# Editing a nanobody against a Bacillaceae kinase

The starting design is a 119-residue nanobody (VHH) set against a kinase from Bacillaceae, possibly one domain of a larger protein. All structures and binding effects here are computed, not measured.

Target: MPKKLFKKKTITEKDVAKYSVIGDGSDGIVYQISSKKCVKLFFKEETCKLELRGLKAGKSSLALPKLYEYGDNYIVSEYIEGISLARYLKRGYKIDEALTKKILFVLKEFQRIGFTRWDTDARHVLICEKTGGLKIVDHKRAFGKTRRMPIKLMNDLDKLGGVTDFLTHVKKLNPALYPDWSTYYKEQLQPRNMS

Starting design: QVQLQESGGGLVQAGGSLRLSCAASGSDFRLSDFGWYRQAPGKLRELVAAILIRGTTNYADSVKGRFTISRDNAKNTVYLQMNSLKAEDTAVYYCNAIDGHYGSDEDYWGQGTQVTVSS

The predicted pose of the binder on its target:
Amino acid sequence: MPKKLFKKKTITEKDVAKYSVIGDGSDGIVYQISSKKCVKLFFKEETCKLELRGLKAGKSSLALPKLYEYGDNYIVSEYIEGISLARYLKRGYKIDEALTKKILFVLKEFQRIGFTRWDTDARHVLICEKTGGLKIVDHKRAFGKTRRMPIKLMNDLDKLGGVTDFLTHVKKLNPALYPDWSTYYKEQLQPRNMS
Amino acid sequence: QVQLQESGGGLVQAGGSLRLSCAASGSDFRLSDFGWYRQAPGKLRELVAAILIRGTTNYADSVKGRFTISRDNAKNTVYLQMNSLKAEDTAVYYCNAIDGHYGSDEDYWGQGTQVTVSS
């Protein structure tokens, strides 16, 4: 086992002051430790516990960052060098069949590792620049309200202009999913875009 | 926080060339990806070109082969080289930065620079 980076269960900004900030959000601040590792310093221990539960359940999954170390208010995990799916679409790239296949793999992995929420935000889907593989961040809602259709993801893709391409590829790659997801699009998203 | 200042716009004849610059200030240049967007009167703002942190580029079909985006990390500056300009390239051009890649979706925009292509 590698030595723990931090000797405490709870850390402060002083413990991470030498590292560069690579992200922040409502839940905490992410610092880059090395080319391979980052640490998230959580504002609330409750949120850290929820995220940690998701990462532990997904320990064997390639769809999640590797978990290296944790305490009560921090998590050390794999640093993913890449671009989010949301940014990818904002930068003019399109969702092709290969990317759709990777997204479907991720959603199936959520089911396999026992998540109750088989959904994610487009901004939390990271496309690794070196490999093109997908890693999903932000798992605090992994065991929240049951969701077996990627509603938030489809909403995000609709706003970003990718949902029809995505559904076209889903129809080919996994026809069993297409009817329900297409019905959601037709009934909930398509009318908003037209009105 | 990132602040962006565009320059290099102006009036140019069709077939001519122009280079836009986007000077970025703040600590996030090396961790940001950038895009050039344009908006003509009465039209929606559209992506023209993008350059990612590692230098990969993407272009709108309408400018591919004529425009080149580049970045100089030492000067904290992004460039758009525009060649073979057409009247339809007339627009306000905006520089955009998106920093971080851990769930951040926050954009930073410049004030824009006018490009006018005369026939």

Numbering is sequential along each chain and follows no antibody scheme. The binder's Asp33, Tyr37 and Asn96 gather around the target's Arg91, on a basic helical stretch that includes Arg87 and Lys90. CDR2 lies against target loops bearing Glu81, Ile83, Tyr93 and Glu129. In CDR3, Tyr102 reaches a hydrophobic patch around the target's Ile22, Val30 and Leu126.

Each variant is compared with the parent sequence, the best design up to that point. Edited residues belong to the binder, and their contact partners to the target.

## L31I + F34S + L52R

In CDR1, Leu31 has no stable partner and Phe34 grazes Arg91, while CDR2's Leu52 rests against Ile83 and Arg91. The modelled interface deteriorates sharply, leaving no reliable placement. Arg52 may be repelled by Arg91, or losing Phe34 may unsettle CDR1.

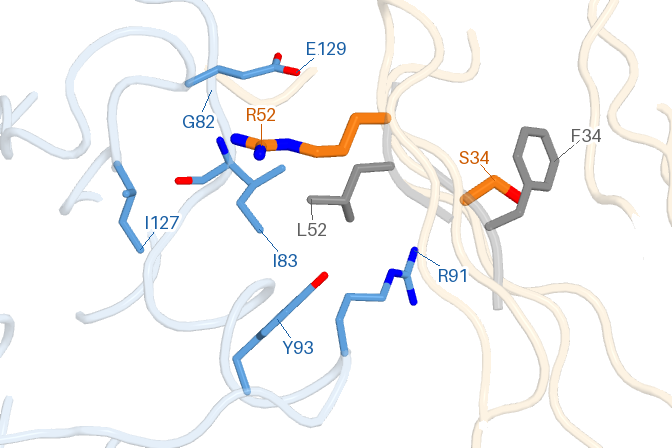
L52R and F34S near target Ile83, Arg91 and Tyr93, with old side chains gray, new ones orange and target residues blue. Here and below, any dashes link polar atoms that lie close in one sampled model; the text goes by what most predictions agree on, which may be fewer bonds.

## T56S + I98Q

Thr56 in CDR2 brushes Tyr93, and Ile98 in CDR3 lies across Arg87, Lys90 and Arg91. Predicted affinity is higher, and both edits enter the parent sequence. Ser56 hydrogen-bonds to Glu129, which the binder's Leu52 and Ile53 now also reach, while Gln98 keeps only Arg87. A closer fit of CDR2 is the likely gain, though neither edit is tested alone.

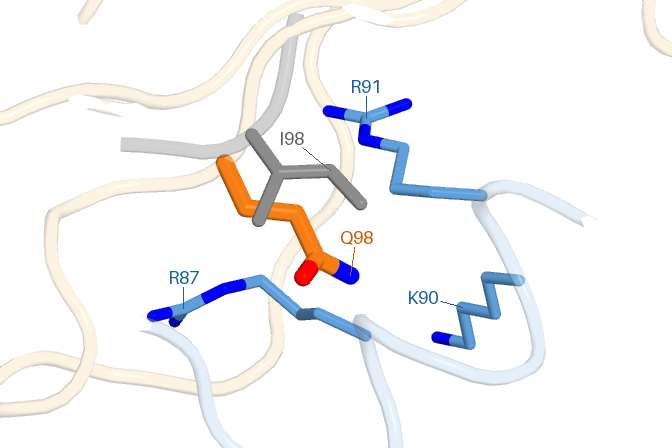
I98Q beside target Arg87, Lys90 and Arg91.

## G35S + N58D + Q98L + Y102R

Gly35 skims Arg91 and Gln98 leans on Arg87. Asn58 hydrogen-bonds to the Arg91 backbone, and Tyr102 occupies the hydrophobic patch. Together the edits are predicted to diminish binding greatly, and no trustworthy complex emerges. Placing a charged arginine among nonpolar residues is one plausible cost.

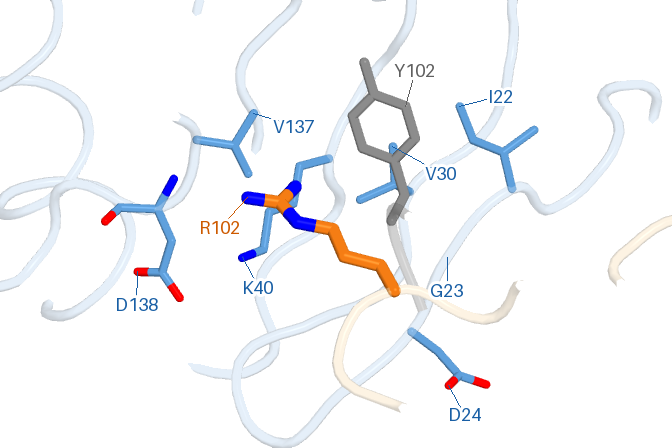
Y102R with target Ile22, Val30 and Val137.

## D33Y + G100E

Asp33 forms a salt bridge with Arg91, and Gly100 lightly touches Ile22. Predicted affinity is much lower, with the binder's position unresolved. Tyrosine cannot replace the charge pairing, and glutamate may crowd a tight part of CDR3.

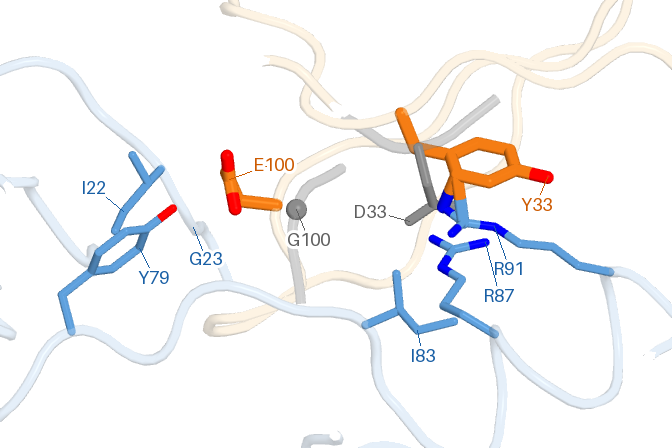
D33Y and G100E near target Ile22, Arg87 and Arg91.

## L52G + H101Q + Y102N

Leu52 now contacts Ile83, Tyr93 and Glu129. His101 and Tyr102 both touch Leu126 and hydrogen-bond to the Ile80 backbone. The modelled interface deteriorates severely and has no dependable geometry. Stripping nonpolar surface from two loops at once probably contributes.

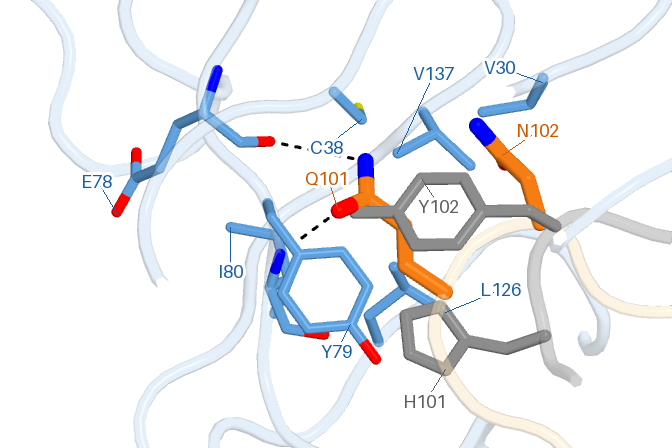
Y102N and H101Q near target Val30, Ile80 and Leu126.

## N58T + H101E

Asn58 and His101 bond to the backbones of Arg91 and Ile80, respectively. Replacing them is predicted to diminish binding steeply, and the nanobody finds no convincing position. Threonine may be too short for the first bond, while glutamate brings charge toward Leu126.

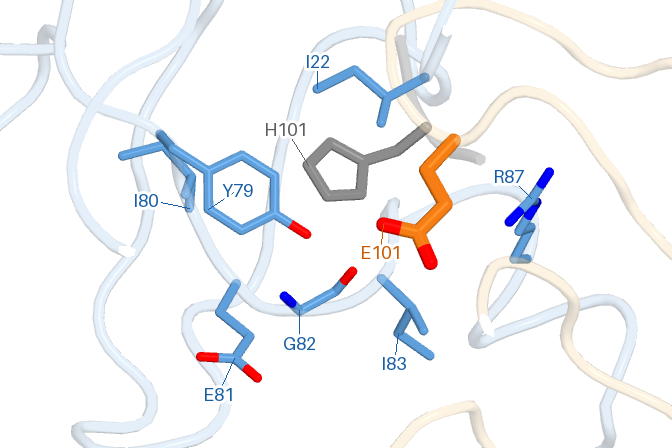
H101E beside target Ile80, Glu81 and Ile83.

## L31N + A50G

Leu31 now sits against Ile22, and Ala50 against Arg91. Predicted affinity is far lower. Asn31 only grazes Gln32 and Tyr79, Gly50 has no lasting partner, and CDR2 loses hydrogen bonds to Glu129. The two small nonpolar contacts may help hold the loops in register.

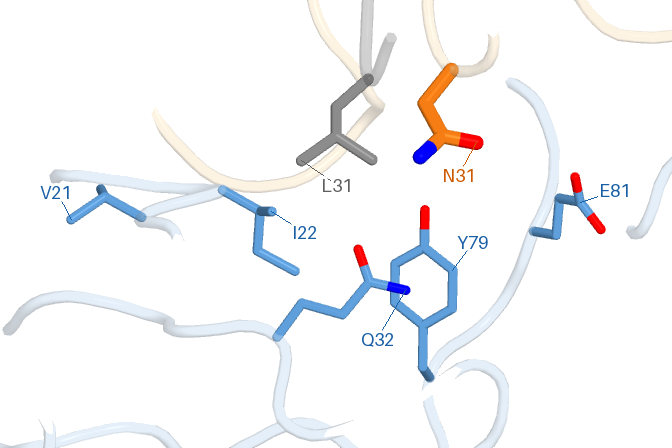
L31N near target Ile22, Gln32 and Tyr79.

## N96W + D105Y

Asn96 hydrogen-bonds to Arg91, and Asp105 pairs with Arg123. The modelled interface deteriorates drastically, with no credible docking. Bulky rings seem poor substitutes for these compact arginine partners.

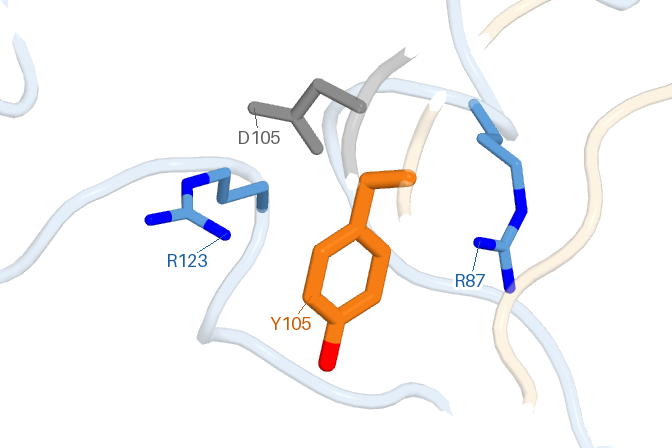
D105Y near target Arg87 and Arg123, with the variant overlaid on the parent's pose.

## N58W + Y102H + D105Q

Asn58 lies against Tyr93, Tyr102 covers the hydrophobic patch and Asp105 holds Arg123. Predicted affinity is again much lower, and the placement is uncertain. Tryptophan's bulk, histidine's polarity and the loss of a negative charge could each be responsible.

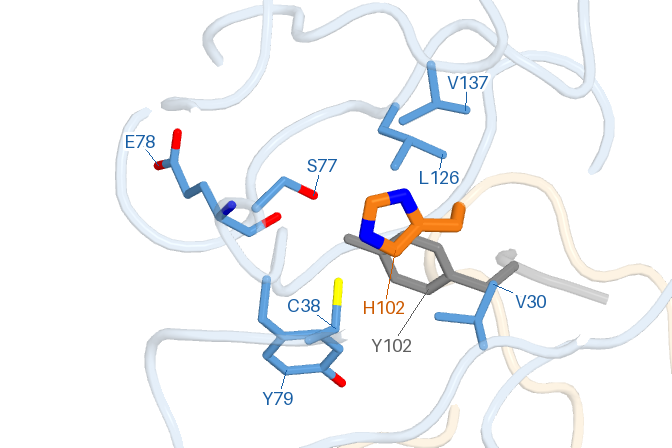
Y102H among target Val30, Tyr79 and Leu126.

## L31I + R54L + G100A + H101L

Leu31 and Gly100 touch Ile22, the latter faintly, and His101 meets Ile80 and Leu126. Arg54 pairs with Glu81 but sits near the like-charged Lys130. The modelled interface improves, and all four edits are carried forward.

Leu101 spreads over Gly82, Ile83, Ser84 and Leu126, apparently a good exchange for histidine's hydrogen bond. Leu54 keeps the same neighbours, shedding both the salt bridge and the repulsion. Ile31 stays on Ile22, and Ala100 makes only light contacts. Individual contributions cannot be separated, but L31I is evidently tolerated here.

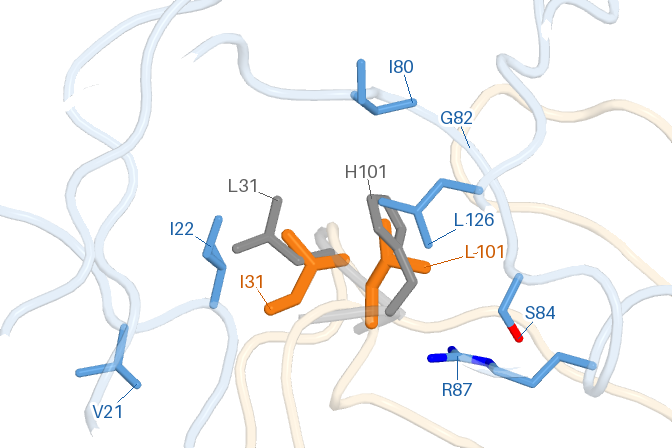
H101L and L31I near target Ile22, Gly82, Ser84 and Leu126.

## L101T + Y102V

Leu101 covers Ile83 and Leu126, while Tyr102 reaches Ile22, Val30, Cys38 and Tyr79. Shrinking both is predicted to diminish binding substantially. Thr101 moves to Asp24, and Val102 retains only a backbone hydrogen bond with Ile22. They seem too short to fill the patch.

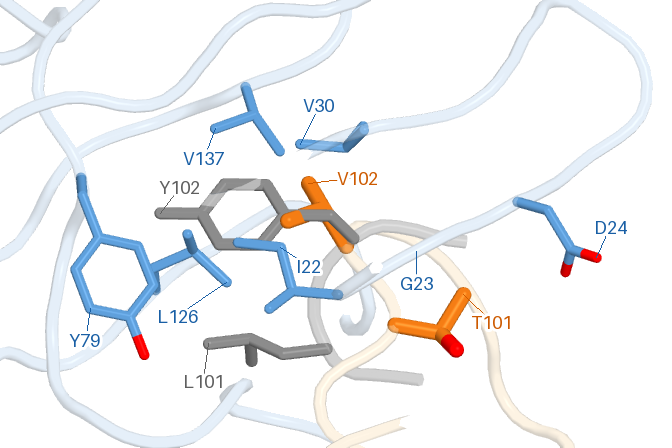
Y102V and L101T near target Ile22, Asp24 and Val30.

## I31Y + A97W + G103L + S104K

Ile31 contacts Ile22 and Ala97 skims Arg91. The backbones of Gly103 and Ser104 bond to Arg123 and Asp24, respectively. Predicted affinity is far lower, with no well-defined complex. Four larger side chains may overcrowd the interface, and Lys104 adds positive charge near a basic surface.

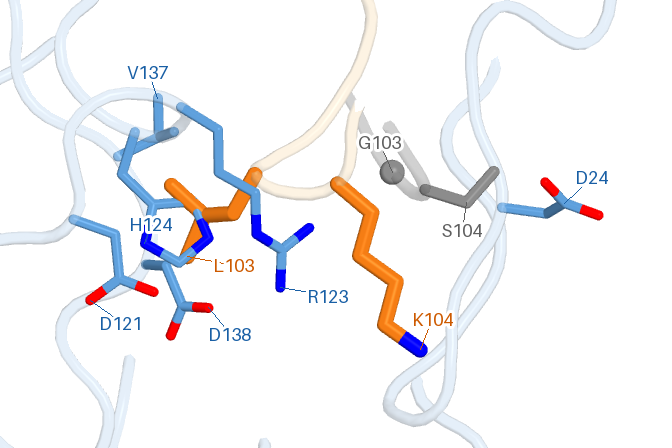
G103L and S104K near target Asp24 and Arg123, with the variant overlaid on the parent's pose.

## I31L + L54G + Q98M + L101Y

Ile31 meets Ile22, Leu54 spans Glu81, Glu129 and Lys130, Gln98 bonds to Arg87, and Leu101 covers Ile83 and Leu126. The modelled interface deteriorates markedly. Leu31 keeps Ile22 and Met98 extends along the basic helix, but Gly54 retains only a backbone bond and Tyr101 shifts to Ile22. Lost packing at positions 54 and 101 probably outweighs the methionine's contacts.

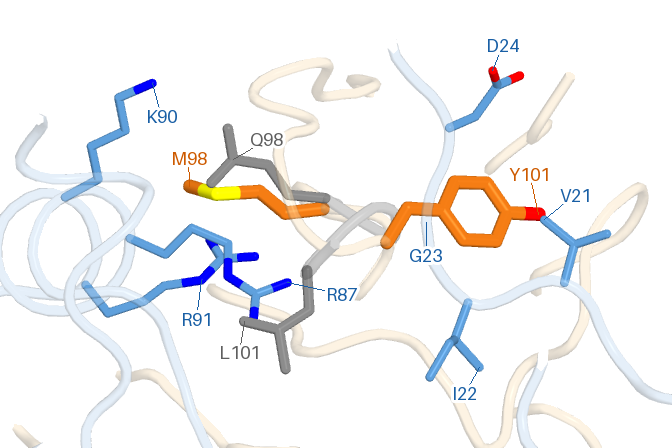
L101Y and Q98M near target Ile22, Arg87 and Arg91.

## I53P + D99N

Ile53 touches Glu81 and Gly82 and bonds to Glu129 through its backbone, while Asp99 just reaches Arg87. The pair is predicted to boost binding and joins the parent sequence. Both new residues touch the target only lightly, so their own contacts do not explain the result. Proline may stiffen CDR2, and elsewhere the binder's Asn96 and Gln98 gain contacts with Arg91.

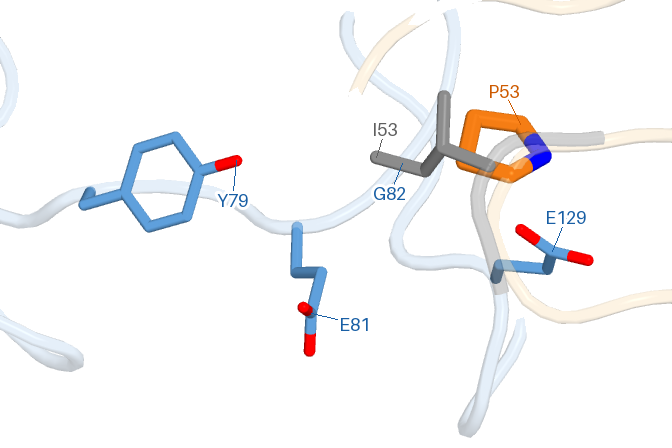
I53P beside target Glu81, Gly82 and Glu129.

## L52Y + P53R

Leu52 nestles among Ile83, Tyr93 and Glu129, and Pro53 brushes Gly82 and Glu129. Predicted affinity is much lower, and no reliable arrangement is found. The two large side chains may not fit against these target loops.

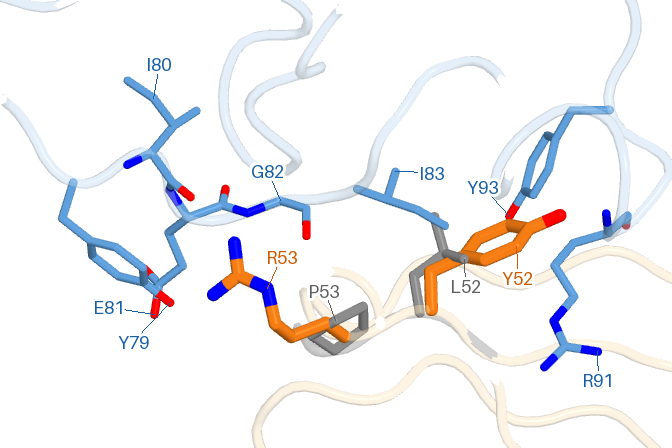
L52Y and P53R near target Glu81, Ile83 and Tyr93, with the variant overlaid on the parent's pose.

## Y102F + G103D + S104T

Tyr102 contacts Ile22, Val30, Leu126 and Val137. Gly103 grazes Asp24 and Arg123, and Ser104 shares a backbone bond with Asp24. The modelled interface improves, and the parent sequence takes all three edits.

Phe102 keeps a hydrophobic ring on Ile22 and Val30, and Asp103 forms salt bridges with Arg87 and Lys90. Thr104 only brushes Lys90, while the binder's Asn99 gains a bond to the Ile22 backbone. The added charge pairing is a likely benefit, though it is not isolated.

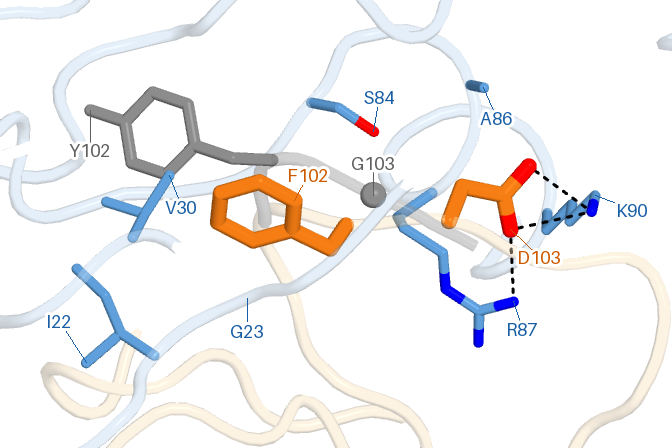
Y102F and G103D near target Ile22, Val30, Arg87 and Lys90.

## I31R + N58Y

Ile31 rests on Ile22, and Asn58 bonds to the backbones of Arg91 and Gly92. These edits are predicted to diminish binding heavily, leaving the orientation in doubt. Arginine suits the nonpolar contact poorly, and tyrosine probably cannot reproduce the amide's bonds.

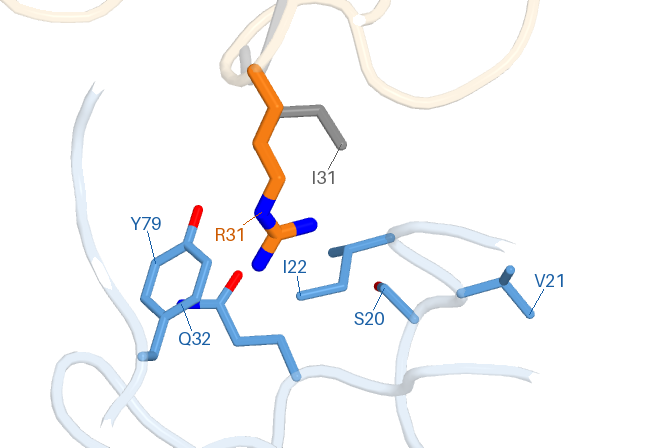
I31R near target Val21, Ile22 and Gln32, with the variant overlaid on the parent's pose.

## F34P + L52I

Phe34 has marginal contact with Arg91, and Leu52 sits against Ile83, Tyr93 and Glu129. The modelled interface deteriorates sharply, with no believable placement. Proline may distort the strand leaving CDR1, so the conservative L52I cannot be blamed alone.

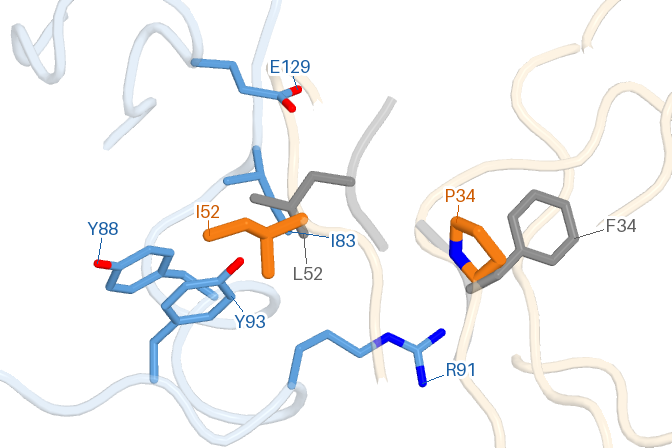
L52I and F34P near target Ile83, Arg91 and Tyr93, with the variant overlaid on the parent's pose.

## The final design and what the target wants

The best design combines L31I + I53P + R54L + T56S + I98Q + D99N + G100A + H101L + Y102F + G103D + S104T. Its interface is modelled with confidence, and its predicted affinity is far higher than the starting design's.

Final design: QVQLQESGGGLVQAGGSLRLSCAASGSDFRISDFGWYRQAPGKLRELVAAILPLGSTNYADSVKGRFTISRDNAKNTVYLQMNSLKAEDTAVYYCNAQNALFDTDEDYWGQGTQVTVSS

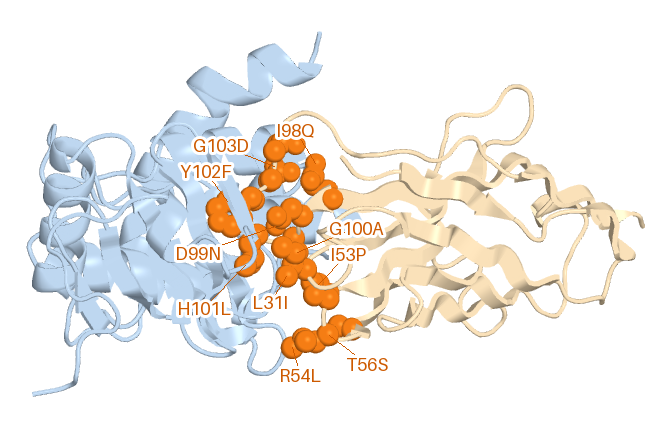
The final complex, target pale blue and binder pale orange, with side chains that differ from the start as orange spheres.

Because edits always come in groups, preferences at single positions are inferences. Against the target's Arg87, Lys90 and Arg91, the predictions favor acidic and compact polar partners: binder Asp33, Asp103 and Asp107 for salt bridges, and Asn58 and Asn96 for hydrogen bonds.

On the nonpolar surface from target Ile22 and Val30 to Ile83 and Leu126, they favor aliphatic side chains at binder positions 31 and 101, and phenylalanine or tyrosine at 102. Around target Glu129, they favor leucines at 52 and 54 and a hydrogen-bonding serine at 56.

They argue against small or polar replacements at 102, added charge at 31, 52 or 101, and bulky rings in place of the polar partners. Binder Phe34, Leu52 and Asn58 appear safest left alone, since every variant that changes one is predicted to bind far more weakly.